Designing a minibinder against a Fur family transcriptional regulator

The surface that the binder covered was largely helical, with a stretch of strand at one side, and it offered a mix of charged, aromatic and small side chains. It belonged to our target, a Fur family transcriptional regulator from Paenibacillus.

Target sequence: MDQISNISQLFAAQKYKLTPQREAIVNILLDNEKDHLSVEEVYMLVKNSYPHLGLATVYRTLELLCELHIVEKMNFGDGVARYDLRGNDHSHMHHHLICSVCGRLEEIKDDWLVELEKRVEREYGFNVTDHRLDFKGTYDTCKRTGCKKEKANKAVS

The starting design, a minibinder of 63 residues: MTAEELFAMVRRMNPGEFQRFMFRLLPEGMREGERRGIPPDEAERMLNRLFEILLEVWLNRAQ

Backbone model:
């Protein structure tokens, strides 16, 4: 059974329908699983295929997907909520660098916590099913060249 | 609040402020539509137009 069929069943179980508009939004998330898309980014991508789909509809659909536990809302240091499909058993491996000045987000592709995880399981008799580790800091290039505060137009909090 | 005042306020928002404002505006707009007797589908279409305008204003804020 493919992921769309599974999601459609989750919608139906809560008396919602996976409409073509909602499906288009889900497909954007499926096609960009390794990206952490904001609402605006989802909108810009879905517009390429569904130019009539409105921004408020994207906002409402992402909220609904979160309510149904199909999508996870993540807040990084830039203050912008981003959305990933909850899907599989691999959410444990995503670690992020978050620049505290410019908000640049980078995914660390390696799982540096494998040995720590094994130690936790061994020492506590605990089955680790998930973890998350984010690092907040500043890129060296931001320190040397001045961070992107001009780009953020003094509105950086 | 006039439209010009709203646009000026939006132009000053950083990305997080803009997103939070839009998330707050959505249910407020739907409730206002309900109070005016506007069907939910029509209210959503009106909000979609407003959101597109606000996004354009915000994207062009550096101009």
């Amino acid at each position: 059974m493919d992921q769309i069929s599974n999601i459609s069943q989750l919608f139906a179980a809560q008396k919602y329908k996976l409409t073509p508009q909602r499906e288009a939004i889900v497909n954007i998330l499926l096609d960009n699983e390794k990206d952490h898309l904001s609402v605006e980014e989802v909108y810009m991508l879905v517009k390429n295929s569904y130019p009539h789909l409105g921004l408020a509809t994207v906002y409402r659909t992402l909220e609904l997907l979160c309510e149904l536990h199909i999508v996870e809302k993540m807040n990084f240091g830039d203050g912008v909520a981003r959305y990933d499909l909850r899907g599989n058993d691999h959410s444990h491996m995503h670690h992020h660098l978050i620049c505290s000045v410019c908000g640049r987000l980078e995914e660390i592709k390696d799982d540096w916590l494998v040995e720590l995880e094994k130690r936790v399981e061994r020492e506590y008799g605990f089955n680790v099913t998930d973890h998350r580790l984010d690092f907040k800091g500043t890129y060296d290039t931001c320190k040397r060249t001045g961070c992107k505060k001009e780009k953020a137009n003094k509105a950086v909090s | 609040m006039t439209a010009e005042e709203l646009f000026a306020m939006v132009r000053r928002m950083n990305p997080g402020e803009f997103q939070r404002f839009m998330f707050r505006l959505l249910p407020e707009g739907m409730r206002e539509g309900e109070r005016r007797g506007i069907p939910p589908d029509e209210a959503e279409r009106m909000l979609n137009r407003l959101f597109e305008i606000l996004l354009e204003v915000w994207l062009n804020r550096a101009q």

The binder met the target with its second and third helices. The second reached from the target's Val80 and Ala81 across to Tyr59 and Arg60, while the third lay along the target's Gly54 to Thr57 and extended to Tyr43 and Met44. All structures and binding changes here were computed, not measured. Each variant was made from the best design up to that point, which we will call the working design.

1. We began in the binder's third helix with phenylalanine 51 to tyrosine, and the predicted result for binding was parity with the working design. Phe51 had rested against the target's Leu55, Ala56 and Tyr59, whereas the tyrosine lay against Tyr43 and Leu55. The binder also shifted, and its Gln19 left the target's Val80 and Ala81 for Glu40. Gains and losses may have cancelled, and Phe51 stayed.

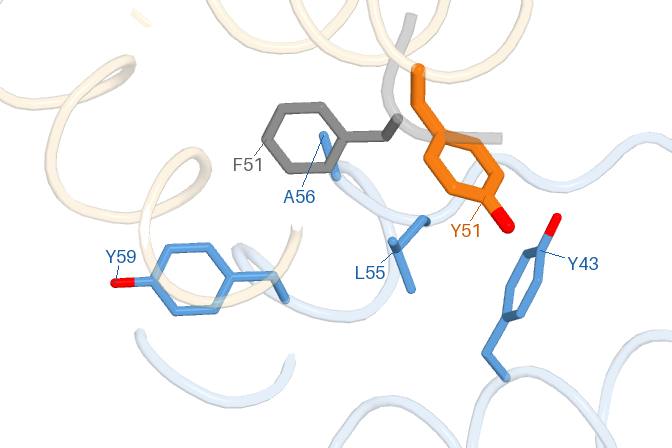
Phenylalanine 51 to tyrosine, with the old side chain in gray, the new one in orange, and the target's Tyr43, Leu55, Ala56 and Tyr59 in blue. Dashes in these pictures mark polar contacts in a single prediction; a bond that most other predictions lack is treated as absent in the text.

2. With glutamate 44 to asparagine, also in the third helix, the complex was predicted to be looser than with the working design. Glu44 had made a hydrogen bond to the target's Thr57 and had leaned on Arg60, forming a salt bridge with it. The shorter, neutral asparagine offered only hydrogen bonding to Arg60, which apparently did not make up the difference.

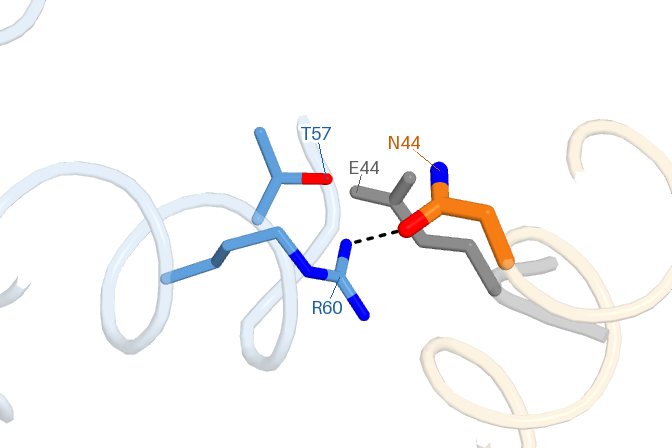
Glutamate 44 to asparagine, beside the target's Thr57 and Arg60.

3. The computed verdict on glutamate 44 to aspartate was essentially unchanged binding. Aspartate gave up the hydrogen bond to the target's Thr57 and the packing against Arg60, but retained the salt bridge. Since aspartate and asparagine are nearly the same size, this suggested that charge helped a short side chain here. The working design kept Glu44.

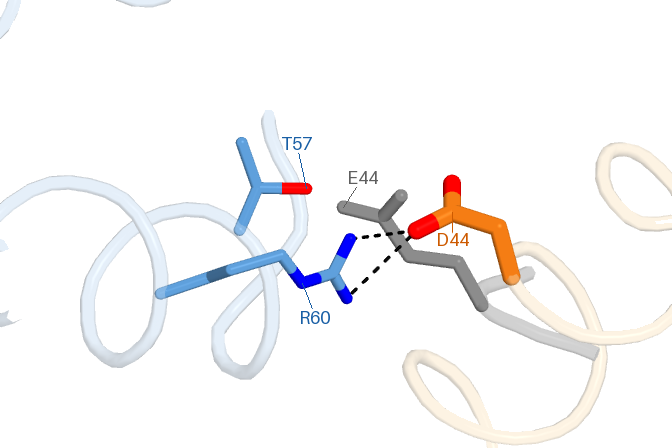
Glutamate 44 to aspartate, with the target's Thr57 and Arg60.

4. We next examined glutamate 44 to glutamine, and the result was a predicted loss of binding relative to the working design. Glutamine has glutamate's reach without its charge, so it could not have kept the salt bridge to the target's Arg60. That was a plausible cause, but the binder could not be placed reliably, and its new contacts remained unknown.

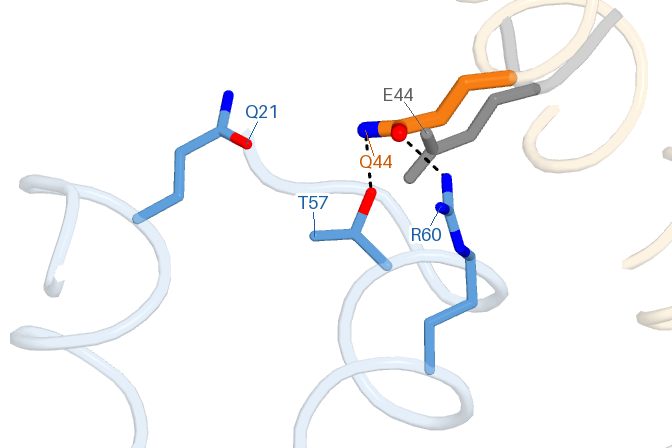
Glutamate 44 to glutamine, shown with the target's Gln21, Thr57 and Arg60.

5. The binder bearing leucine 47 to phenylalanine, in the third helix, was expected to form a looser complex than the working design. Both side chains only grazed the target's Ala56, so the local contacts explained little. The binder as a whole moved, however: its Gln19 lost hold of the target's Val80 and Ala81, while its Phe23 and Leu26 met the target's Leu55. Perhaps the bulkier ring favored a poorer seating.

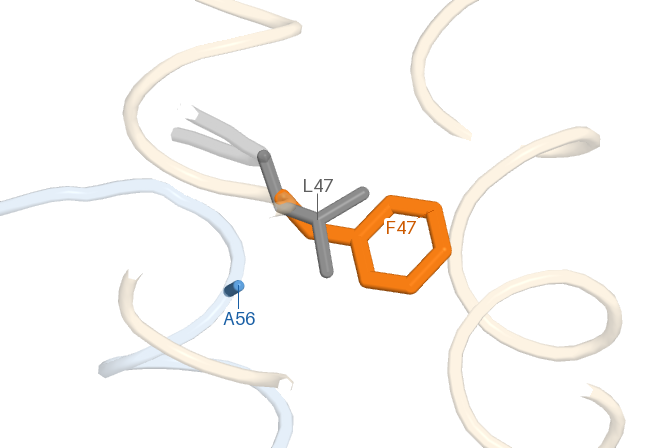
Leucine 47 to phenylalanine, near the target's Ala56.

6. For methionine 30 to glutamate, in the second helix, the modelled verdict was improved binding. Met30 had hardly reached the target's Arg60, while the glutamate formed a salt bridge with it. The binder's Glu44 lost its contacts with Arg60 and Thr57, and its Leu47 settled against the target's Ala56. The arginine had in effect changed partners, and position 30 seemed the better place for an opposing charge. Glu30 entered the working design.

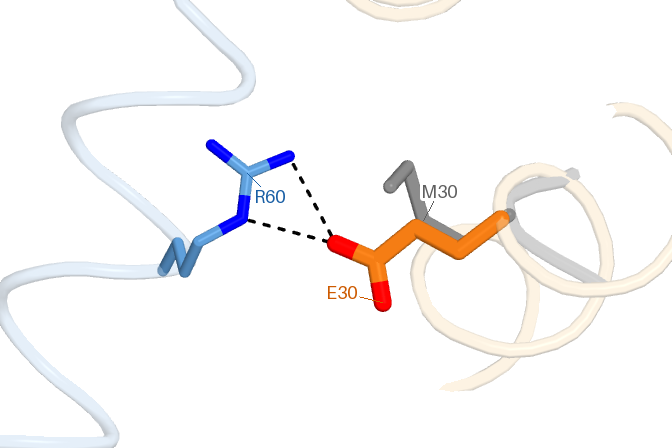
Methionine 30 to glutamate, with the target's Arg60.

7. When we examined glutamate 52 to aspartate, in the third helix, the result was a predicted gain over the working design. Glu52 had only brushed the target's Tyr43, Gly54 and Leu55. Aspartate made hydrogen bonds to Tyr43 and to the backbone of Leu55, and the binder's Glu44 regained its hydrogen bond to the target's Thr57. With the charge unchanged, the shorter side chain probably put the carboxylate where these donors could meet it. Asp52 was carried forward alongside Glu30.

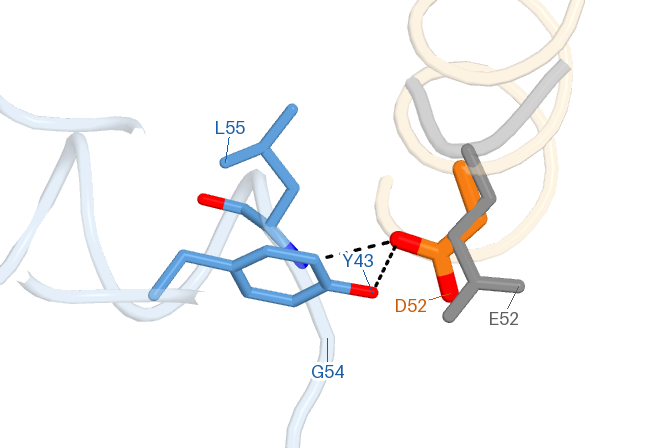
Glutamate 52 to aspartate, among the target's Tyr43, Gly54 and Leu55.

8. Swapping glutamate 30 back to methionine gave a complex predicted to be far looser than with the working design. The salt bridge from position 30 to the target's Arg60 disappeared, leaving only a glancing contact. The binder's Glu44 paired with the arginine again, but this apparently did not compensate. Glu30 therefore still mattered with Asp52 present, and it stayed.

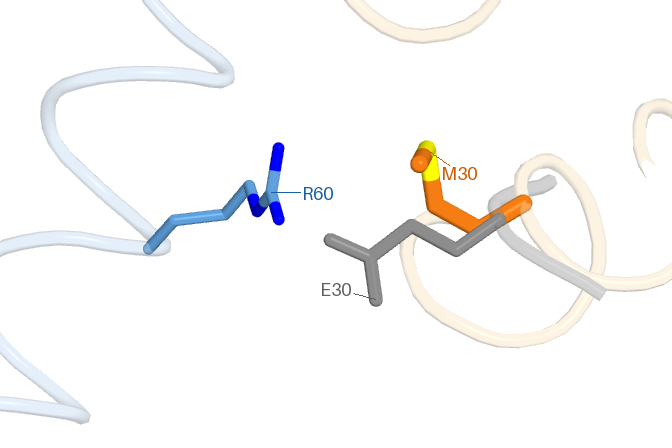
Glutamate 30 to methionine, beside the target's Arg60.

9. The computed verdict on phenylalanine 23 to isoleucine, in the second helix, was reduced binding. The ring had lain against both Val39 and Tyr59 of the target, whereas isoleucine kept only Tyr59. The smaller, branched side chain, though still hydrophobic, seemed unable to span this patch.

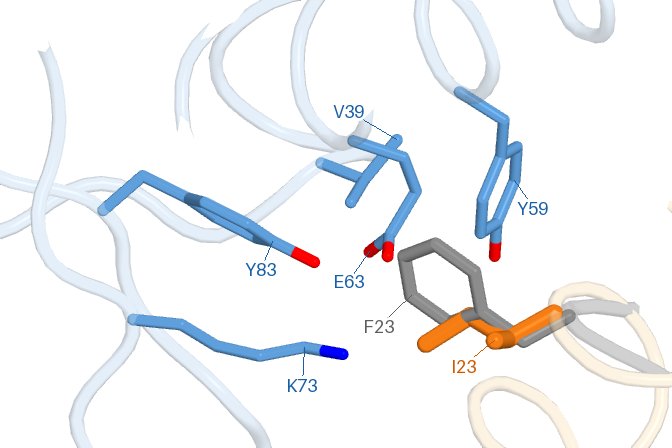
Phenylalanine 23 to isoleucine, with the target's Val39, Tyr59, Glu63, Lys73 and Tyr83.

10. We returned to the third helix for glutamate 44 to methionine, and predicted binding came out about level with the working design. Methionine traded the hydrogen bond to the target's Thr57 for packing against Ala56 and Arg60. Earlier neutral swaps here had done worse, but Glu30 now paired with the arginine, which may have made the charge at 44 dispensable. Methionine's own packing could also have helped. Glu44 was retained.

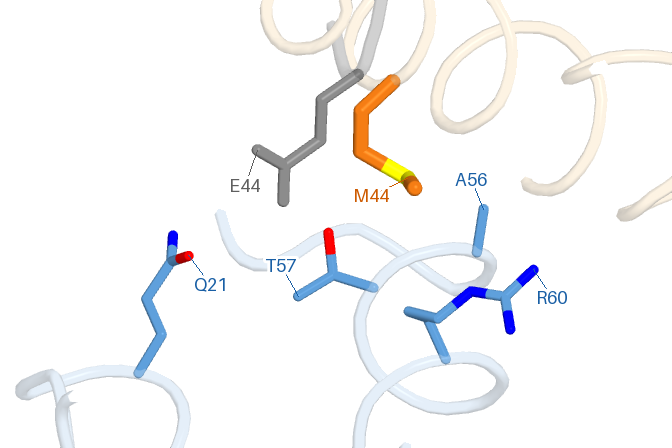
Glutamate 44 to methionine, near the target's Gln21, Ala56, Thr57 and Arg60.

11. With phenylalanine 18 to asparagine, in the second helix, the modelled complex was far looser than with the working design. Phe18 had rested against the target's Glu40. No dependable arrangement emerged for the variant, so contacts could not explain the size of the loss. The ring may have supported the binder's own structure as well as the interface.

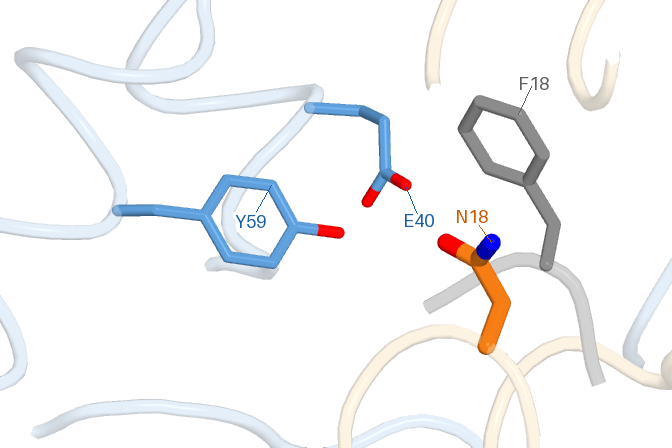
Phenylalanine 18 to asparagine, shown with the target's Glu40 and Tyr59.

12. For phenylalanine 18 to arginine, the predicted verdict was greatly reduced binding. Arginine formed a salt bridge with the target's Glu40, and the binder's Met22 gained contact with the target's Leu55. But the binder's Asp52 lost its hydrogen bonds to the target's Tyr43 and Leu55, and its Phe51 came away from Tyr59. An attractive charge pair was apparently outweighed by disruption elsewhere, and Phe18 stayed.

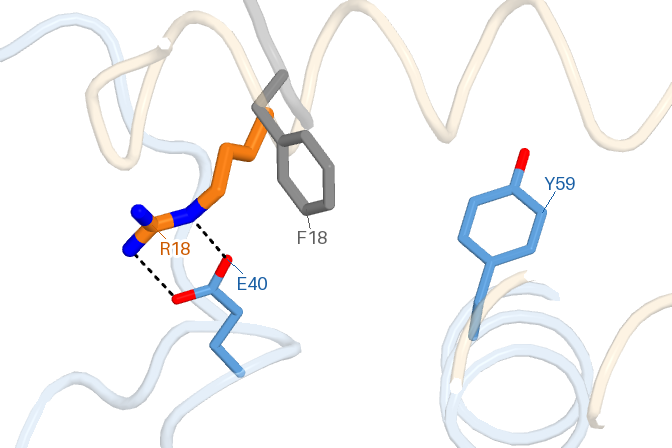
Phenylalanine 18 to arginine, with the target's Glu40 and Tyr59.

13. One residue along, we examined glutamine 19 to tryptophan, and the result was a large predicted loss relative to the working design. Gln19 had fitted against the target's Tyr59, Val80 and Ala81, with a hydrogen bond to the Ala81 backbone. In a repositioned binder, tryptophan instead lay against the target's Glu40, Tyr43, Met44 and Leu55, with a hydrogen bond to Glu40. The binder's Met22 and Phe51 lost the target's Tyr59, and its Leu26 lost Arg60. The large ring seemed to have found its place at the expense of the wider fit.

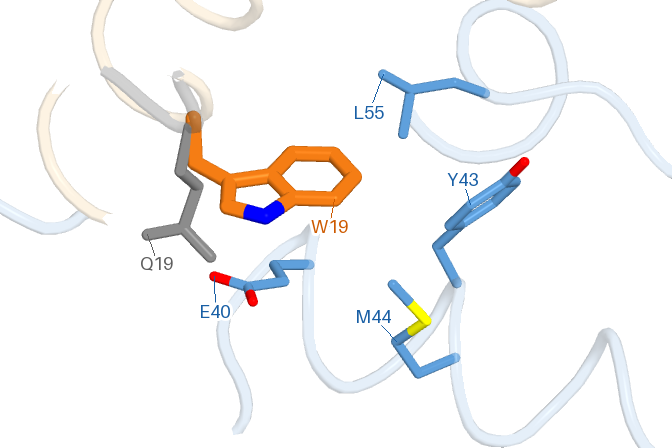
Glutamine 19 to tryptophan, with the old binder superimposed on the new pose and the target's Glu40, Tyr43, Met44 and Leu55 drawn.

14. The binder bearing aspartate 52 to proline was expected to form a much looser complex than the working design. Proline touched the target's Leu55 but could not replace the hydrogen bonds to that residue's backbone and to Tyr43. Their loss was a likely cause, and proline, which lacks a backbone amide hydrogen, may also have strained the third helix.

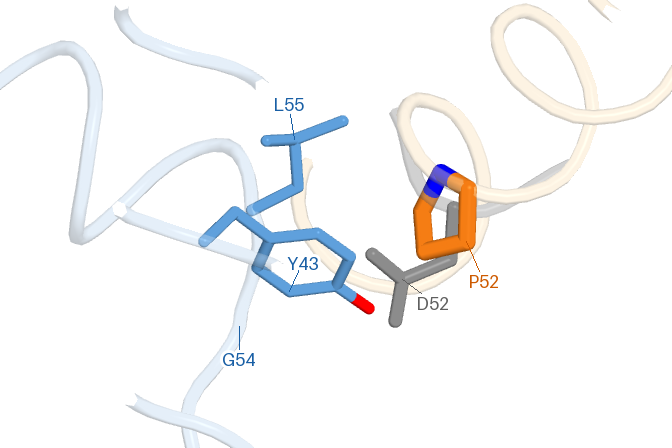
Aspartate 52 to proline, beside the target's Tyr43, Gly54 and Leu55.

15. The modelled verdict on leucine 55 to phenylalanine, in the binder's third helix, was improved binding. The leucine had sat against Tyr43 and the target's own Leu55. Phenylalanine kept both and also reached the target's Glu40, so its broad, flat ring probably covered this surface more fully. Phe55 joined the working design.

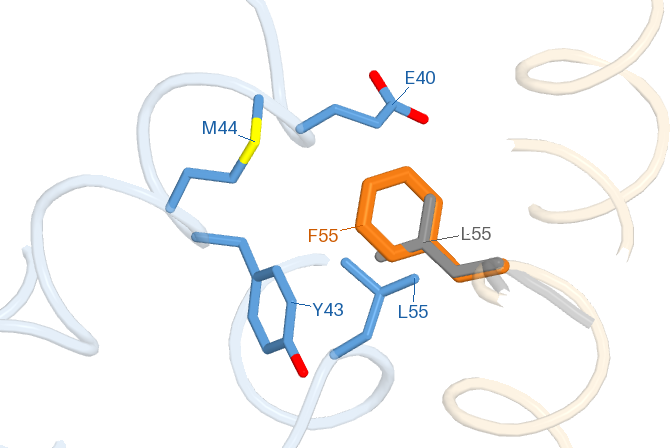
The binder's leucine 55 to phenylalanine, with the target's Glu40, Tyr43, Met44 and Leu55.

16. We examined phenylalanine 18 to tryptophan, back in the second helix, and the predicted result was parity with the working design. By now Phe18 only skimmed the target's Glu40 and Tyr59. Tryptophan hydrogen-bonded to Glu40, as did the binder's Gln19, and its Phe23 met the target's Lys73. These additions brought no clear benefit, but the tolerance of another aromatic ring suggested that such bulk was what the position needed. Phe18 was kept.

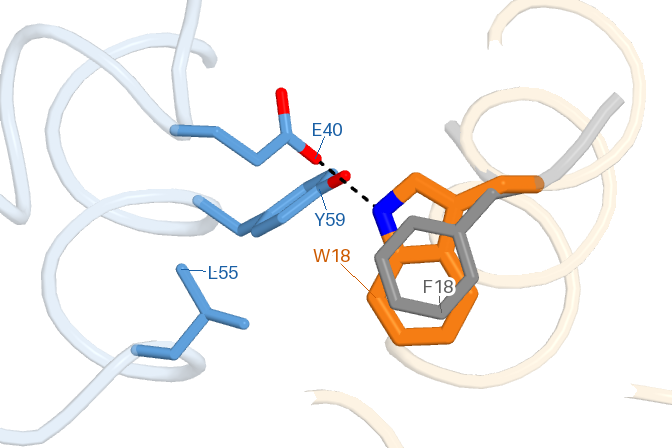
Phenylalanine 18 to tryptophan, near the target's Glu40, Leu55 and Tyr59.

The best design overall carried three swaps: methionine 30 to glutamate, glutamate 52 to aspartate and leucine 55 to phenylalanine. It was predicted to bind far better than the starting design, and its interface was modelled with confidence.

Final sequence: MTAEELFAMVRRMNPGEFQRFMFRLLPEGEREGERRGIPPDEAERMLNRLFDILFEVWLNRAQ

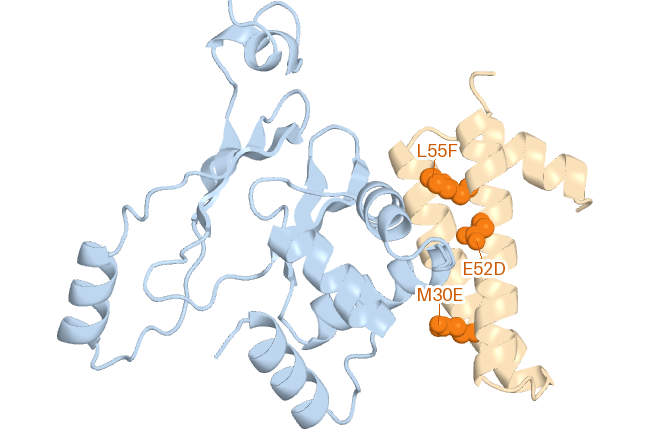
The whole final complex, with the target in pale blue, the binder in pale orange, and the side chains that differ from the start as orange spheres.

So what did this target want from a binder? The predictions favored a glutamate at binder position 30 to pair with the target's Arg60, a short aspartate at 52 to hydrogen-bond with the target's Tyr43 and Leu55 backbone, and a phenylalanine at 55 to cover the target's Glu40, Tyr43 and Leu55. They also favored keeping an aromatic ring at 18, a glutamine at 19 against the target's strand at Ala81, and a phenylalanine at 23 across the target's Val39 and Tyr59. Position 51 accepted phenylalanine or tyrosine. Position 44 did best with an acid while it was Arg60's partner, and tolerated methionine in a design that had Glu30.

The rest of the modelled interface was never varied, so its importance went untested. The binder's Asn48 hydrogen-bonded to the target's backbone from Leu55 to Thr57, its Arg20 did so at Gly79, and its Met22 and Leu26 lay against Tyr59.

The predictions argued against asparagine or arginine at 18, isoleucine at 23, methionine at 30, proline at 52, and neutral amides at 44 when no other acid met the target's Arg60. They also disfavored the large rings at 19 and 47 that came with a shifted binder. Throughout, they favored new contacts that left the wider fit in place.